# Designing a minibinder for a glyoxalase-like protein

The target is a glyoxalase-like domain-containing protein from Actinomycetes.

Target sequence: MGLRVDLTFDCVDAVSLAEFWKSALGYVDEPPPAPFATREEWVASFGEEEGEGGAAWLEDPAGVGPRLSLLDVPEPKVAKNRLHIDIRVGRSDDQWERVVAKSGELVAAGGSVLTVVDGHHIVMADPEGNEFCVAP

Starting binder: GLFVALEIFKFAKKILRDAVKYNWRPSEVRWIFLRYLRKMRKKYGFSLEILLQLEEALMYYAGLYQAAKTEEAREKVVEEAKKKIIEIMSQ

Predicted structure:
Amino acid sequence: MGLRVDLTFDCVDAVSLAEFWKSALGYVDEPPPAPFATREEWVASFGEEEGEGGAAWLEDPAGVGPRLSLLDVPEPKVAKNRLHIDIRVGRSDDQWERVVAKSGELVAAGGSVLTVVDGHHIVMADPEGNEFCVAP
Amino acid sequence: GLFVALEIFKFAKKILRDAVKYNWRPSEVRWIFLRYLRKMRKKYGFSLEILLQLEEALMYYAGLYQAAKTEEAREKVVEEAKKKIIEIMSQ
């Protein structure tokens, strides 16, 4: 029996950051926990109308990648990430062209380029400065 | 103070029970506590350090509550959570 892995991002603005990662990974919003039909119904169940901070829960519609939770937290990021996601475009004769194209899409979605390893991969940051790569 | 600690404890007790009832996963429970504690910090003015200590403690007791196999064990977890909240808020 293999283990299941989920990942959590601590965020300044989880709702906004989730839109970036949906675009980056092709992920979708995870439904709320049963038996609630909406996230609003879920929030109402614990009686907290004036709580602060957003969140998002994302899943891979293909059922392959880890689920992502993105949560607003009060403490700021103070150092680079010690965990690093690699977005793999697949190995092929045109893999560098695919890396460049994916990186361009992510810049348009709000990411930034940190390092270009010409011909191979691109190191990037998401809108909150979390480092990741686009690679073959 | 004691009044604030008891207010936080009443909410925490509800969440410990609901997390078992609805089988909430750790990130969901953590968000519920963070959302609540941010509101309480704004309302009562306690430090970020206190907020983070409360979050850590509440997640710990939520885990113990979920692991408890008898009502007696769950009641013990709830009482220990109450004591810890009071301790943190007394700093």

All structures and effects on binding here are computed predictions, not measurements.

## Step 1

Problem: Binder Arg38, in helix 2, rests against target Glu52. Would Arg38→Tyr be a predicted setback?

Solution: Yes, predicted binding worsens, so the starting design remains the baseline. Tyrosine adds backbone hydrogen bonds to target Asp72 and Val73, but binder Arg35 and Lys39 lose contacts with the target's Gly51–Glu52 loop. Those losses may outweigh the gain.

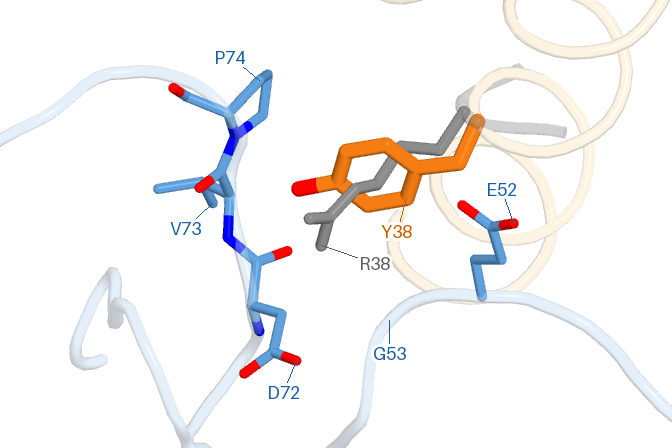
Arg38→Tyr (old side chain gray, new orange), with target Glu52, Asp72, Val73 and Pro74 in blue. Throughout, dashed lines are the polar contacts of just the one model drawn; a bond that most other predictions lack is treated as absent in the text.

## Step 2

Problem: Binder Lys14, in helix 1, touches target Phe46 and hydrogen-bonds to the target's Ser45 backbone. With Lys14→Thr, is the binder predicted to become less sticky?

Solution: No, it is predicted to be about equally sticky, and the baseline stays. The shorter threonine loses both contacts, suggesting that they contribute little.

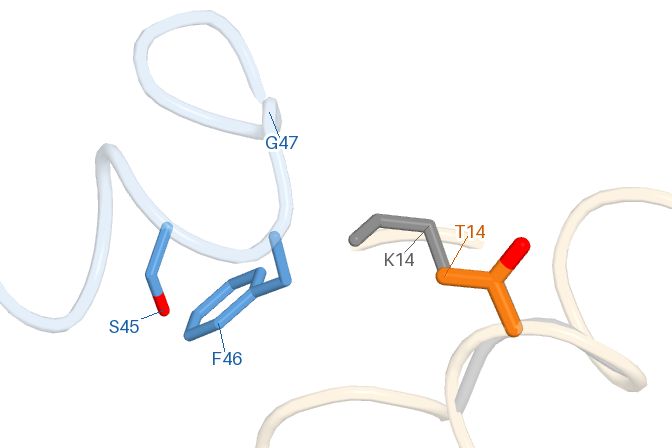
Lys14→Thr beside target Ser45 and Phe46.

## Step 3

Problem: Binder Phe9 (helix 1) and Glu56 (helix 3) have no lasting contact with the target. Do Phe9→Glu and Glu56→Lys impair predicted binding?

Solution: No, they improve it, and both enter the baseline. Neither new residue engages the target, so contacts do not explain the gain.

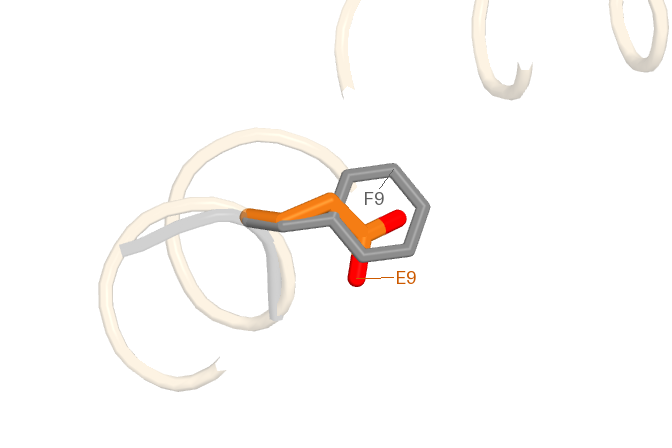
Phe9→Glu, with no target residue close enough to show.

## Step 4

Problem: In helix 2, binder Arg30 forms a salt bridge with target Asp10 and touches target Leu71. Binder Arg35 pairs with target Glu48 and lies along target Gly51–Glu52. Would Arg30→Ala with Arg35→Lys set the design back?

Solution: Yes, predicted binding is far worse, and both are dropped. The binder can no longer be placed reliably. Losing the bridge to target Asp10 is a plausible cause, though either substitution could contribute.

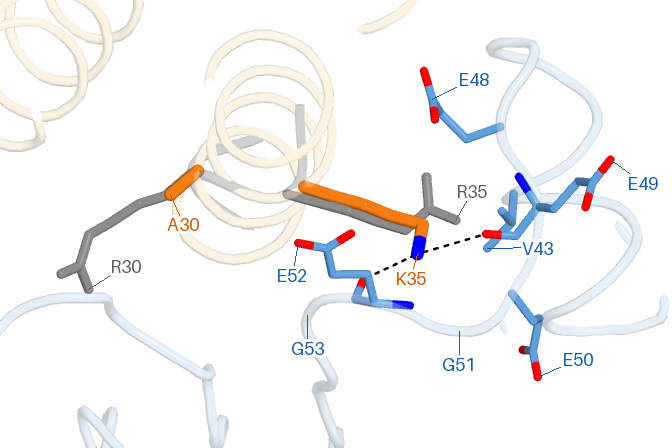
Arg35→Lys and Arg30→Ala, with target Val43 and the Glu48–Gly53 loop.

## Step 5

Problem: Binder Ile32, in helix 2, sits against target Trp42 and Phe46. With Ile32→Glu, does the modelled binder become less sticky?

Solution: Yes, it is predicted to be far less sticky, so isoleucine stays. No dependable binding arrangement emerges, probably because burying a charge against two aromatic rings is costly.

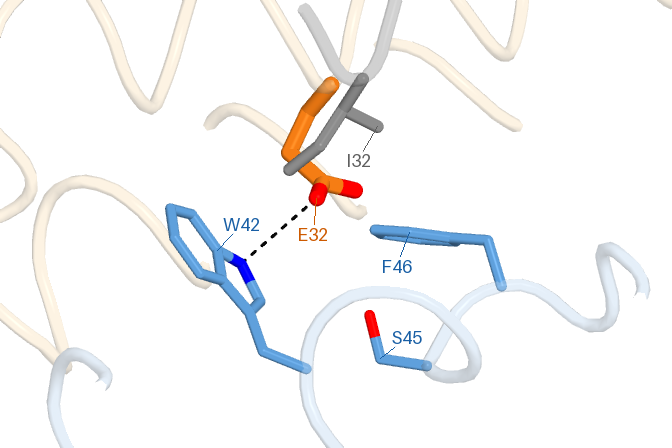
Ile32→Glu near target Trp42 and Phe46.

## Step 6

Problem: Binder Trp24, in the loop before helix 2, touches target Pro33, Trp42 and Phe46. Does Trp24→Phe impair computed binding?

Solution: No, it improves computed binding and joins the baseline. Phenylalanine still meets target Pro33 and Trp42, while binder Glu28 gains a salt bridge with target Arg39. The smaller ring may let its neighbours settle more favorably.

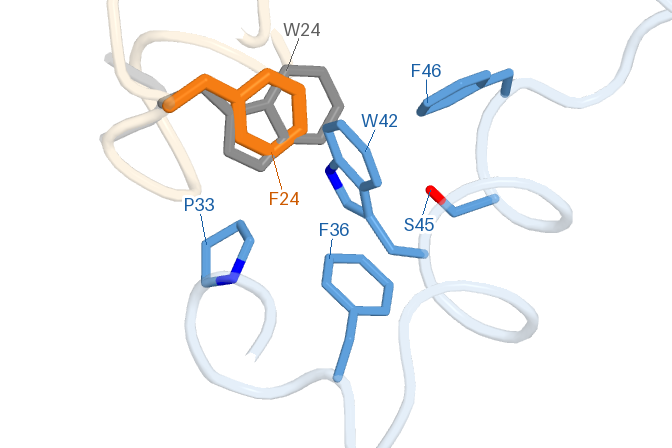
Trp24→Phe with target Pro33, Phe36, Trp42 and Phe46.

## Step 7

Problem: Binder Arg30 pairs with target Asp10, and binder Lys42, later in helix 2, with target Glu52. Would Arg30→His with Lys42→Arg be a move backward?

Solution: Yes, predicted binding worsens, and neither is kept. Binder Arg42 preserves its salt bridge, but His30 retains only the contact with target Leu71. Binder Glu55 also nears the like-charged target Glu75. The missing bridge is a likely contributor.

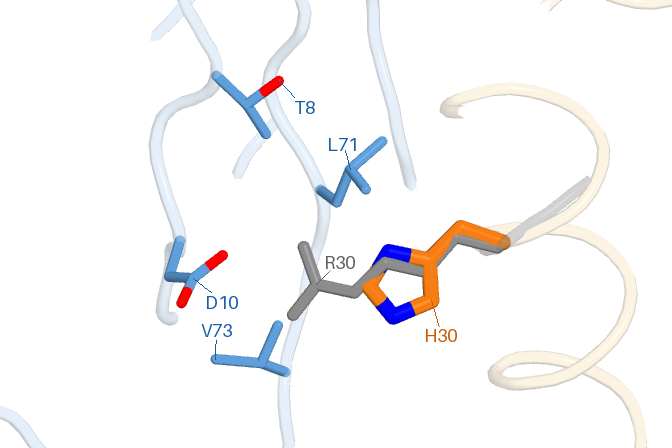
Arg30→His near target Asp10 and Leu71.

## Step 8

Problem: Binder Ile32 meets target Trp42 and Phe46, while binder Leu52, in helix 3, grazes target Pro74 and Glu75. With Ile32→Gly and Leu52→Asp, is the binder expected to be less sticky?

Solution: Yes, its predicted grip weakens, and the baseline stands. Glycine only brushes target Phe46, and aspartate puts negative charge beside target Glu75. Lost hydrophobic contact and repulsion could both matter.

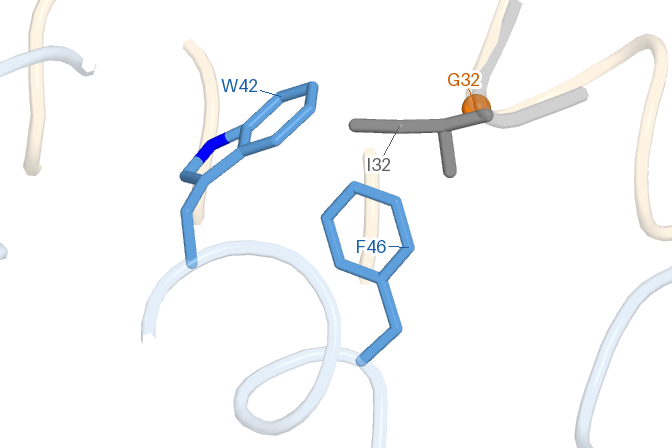
Ile32→Gly opposite target Trp42 and Phe46.

## Step 9

Problem: Binder Arg35 now touches target Gly51 and shares a backbone hydrogen bond with target Glu52. Does Arg35→His impair predicted binding?

Solution: Yes, it does, so arginine remains. Histidine hydrogen-bonds to target Glu48 and the backbone of target Glu49 and Glu52, while binder Trp31 loses contact with target Gly54. Perhaps polar bonds that compete with water repay little, but the contacts give no clear explanation.

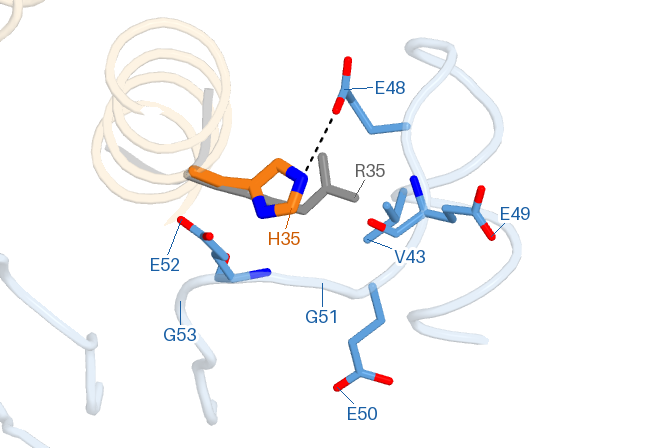
Arg35→His along the target's Glu48–Gly53 loop.

## Step 10

Problem: Binder Phe11, in helix 1, touches target Phe46 and Glu48, and binder Arg35 borders target Gly51–Glu52. Would Phe11→Leu with Arg35→Tyr lose ground?

Solution: No, predicted binding roughly stands still, and the baseline is unchanged. Leucine loses touch with the target, while tyrosine spreads across target Val43, Phe46 and the following loop. Loss and gain may cancel.

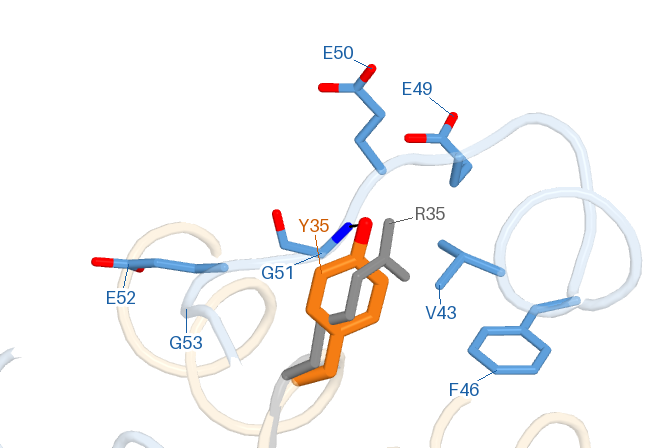
Arg35→Tyr with target Val43, Phe46 and the Glu49–Gly53 loop.

## Step 11

Problem: Binder Ile32 nestles against target Trp42 and Phe46. With Ile32→Val, does the modelled binder become less sticky?

Solution: No, predicted stickiness is about equal, and isoleucine is retained. Valine reaches both rings, suggesting that a slightly smaller hydrophobic side chain suffices.

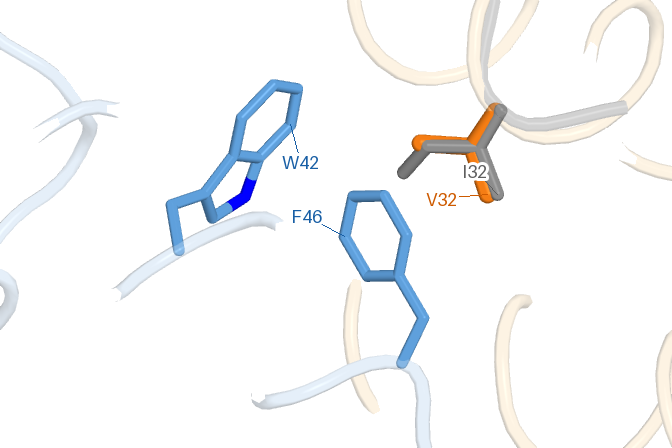
Ile32→Val beside target Trp42 and Phe46.

## Step 12

Problem: Binder Arg30 bridges to target Asp10 and leans on target Leu71. Does Arg30→Glu impair computed binding?

Solution: Yes, severely, and the substitution is discarded. The binder's placement becomes uncertain. Reversing the charge probably turns attraction to target Asp10 into repulsion.

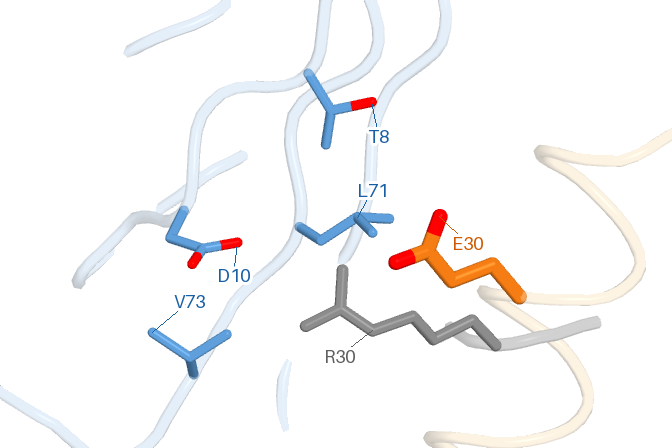
Arg30→Glu near target Asp10 and Leu71.

## Step 13

Problem: Binder Leu52 only skims target Pro74 and Glu75. Would Leu52→Arg be a setback?

Solution: No, predicted binding stays about level, and leucine remains. Arginine forms a salt bridge with target Glu75, but ion pairs at an interface's edge may be too exposed to water to add much.

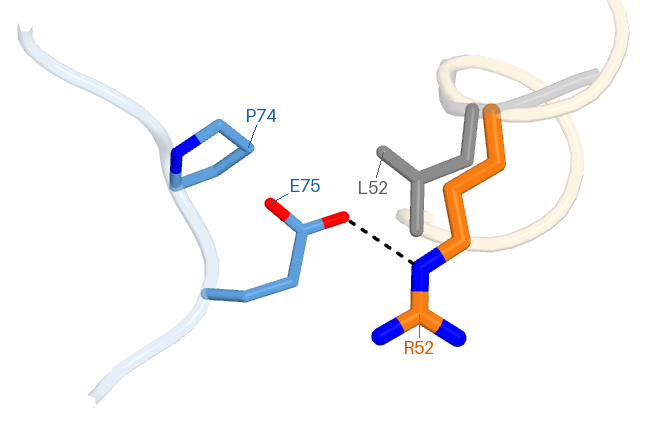
Leu52→Arg beside target Pro74 and Glu75.

## Step 14

Problem: Binder Lys14 contacts target Ser45 and Phe46, while binder Leu34, in helix 2, brushes target Glu52 and Asp72–Pro74. With Lys14→Gln and Leu34→Phe, is the binder expected to be less sticky?

Solution: Yes, it is predicted to be far less sticky, and both are dropped. Glutamine keeps only faint contacts, phenylalanine presses on target Val73 and Pro74, and binder Phe11 and Trp31 lose target Phe46. Since Lys14→Thr is tolerated, the added ring may be shifting the binder, though its effect is not isolated.

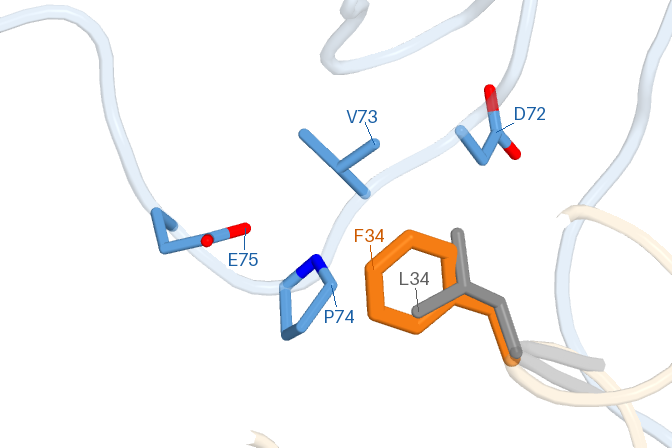
Leu34→Phe along target Asp72–Glu75.

## Step 15

Problem: Neither binder Gly1, at the chain's start, nor Gln66, in helix 3, consistently touches the target. Do Gly1→Asn and Gln66→Lys impair predicted binding?

Solution: No, they improve it, and both are carried forward. Neither gains a lasting target contact, so the benefit is unexplained and cannot be assigned to either alone.

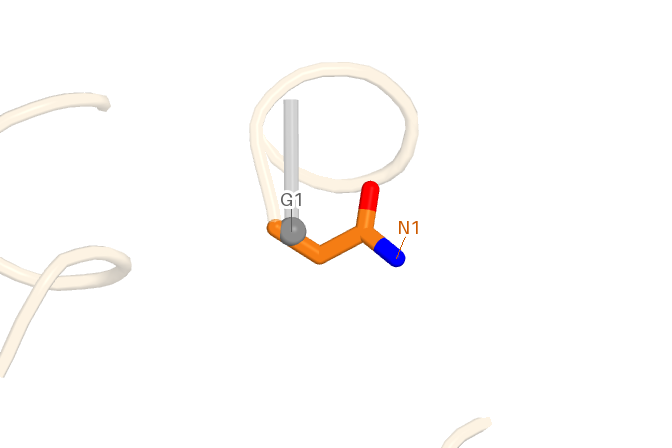
Gly1→Asn, with no target residue near enough to draw.

## Step 16

Problem: In helix 1, binder Lys14 meets target Ser45 and Phe46, and binder Tyr22 rests on target Pro35 and Phe36. Would Lys14→Arg with Tyr22→Phe be a move backward?

Solution: No, predicted binding holds about steady, and the baseline stays. Arginine hydrogen-bonds to the backbone of target Ser45 and Phe46. Phenylalanine keeps the ring contacts, suggesting that the tyrosine hydroxyl is dispensable.

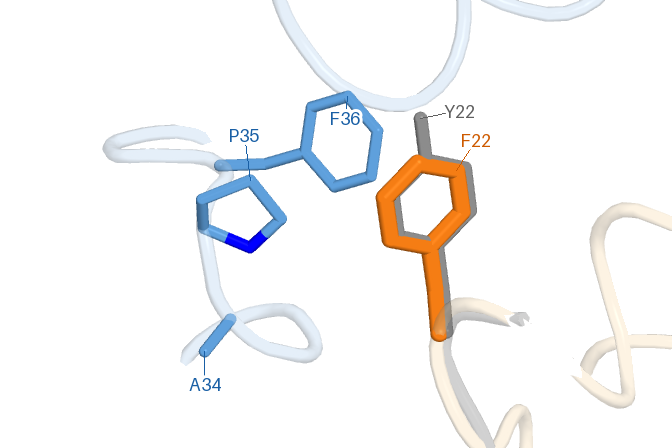
Tyr22→Phe beside target Pro35 and Phe36.

## Step 17

Problem: Binder Ser27, in helix 2, hydrogen-bonds to target Trp57 and Ser69, and binder Leu48, in helix 3, touches target Pro74. With Ser27→Asn and Leu48→Gly, does the modelled binder become less sticky?

Solution: Yes, predicted stickiness falls, and neither is kept. Asparagine adds a hydrogen bond to target Thr8, but binder Gly48 and Arg38 lose target Pro74, and binder Arg30 loses target Leu71. Crowding by asparagine or helix loosening by glycine could be responsible.

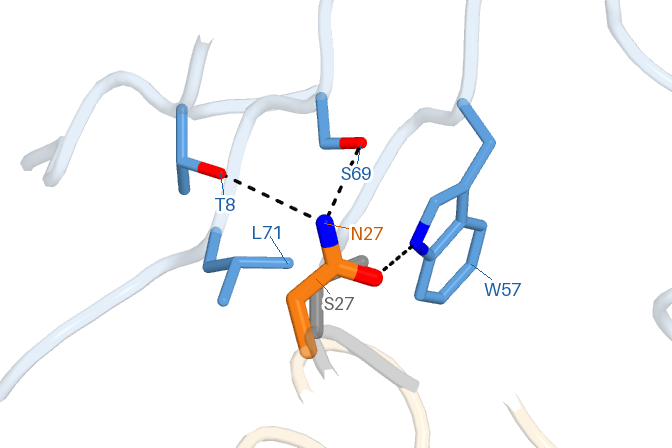
Ser27→Asn among target Thr8, Trp57, Ser69 and Leu71.

## What the predictions favor

The best design combines Gly1→Asn, Phe9→Glu, Trp24→Phe, Glu56→Lys and Gln66→Lys. It has a confidently modelled interface and is predicted to bind far better than the starting binder.

Final binder: NLFVALEIEKFAKKILRDAVKYNFRPSEVRWIFLRYLRKMRKKYGFSLEILLQLEKALMYYAGLYKAAKTEEAREKVVEEAKKKIIEIMSQ

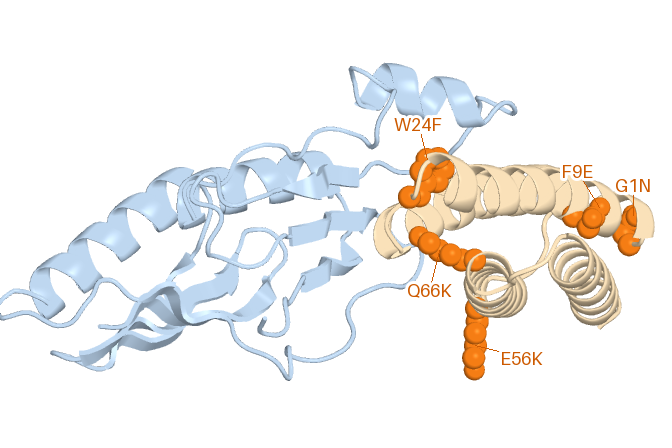
The final complex, with the target pale blue, the binder pale orange and substituted side chains as orange spheres.

The predictions favor an interface built around binder helix 2. The clearest needs are arginine at position 30, facing target Asp10, and a hydrophobic isoleucine or valine at 32, against target Trp42 and Phe46. Between them, binder Trp31 makes broad contact, though it is never varied. In the preceding loop, phenylalanine is preferred to tryptophan at 24.

The predictions argue against acidic residues at binder positions 30 and 32, histidine at 35 and tyrosine at 38. Paired substitutions also cast doubt on a bulky ring at 34, glycine at 32 or 48, and asparagine at 27. Extra polar contacts with the target's loops bring no predicted gain here, whereas positions away from the interface are worth exploring while the central salt bridge and aromatic contacts stay intact.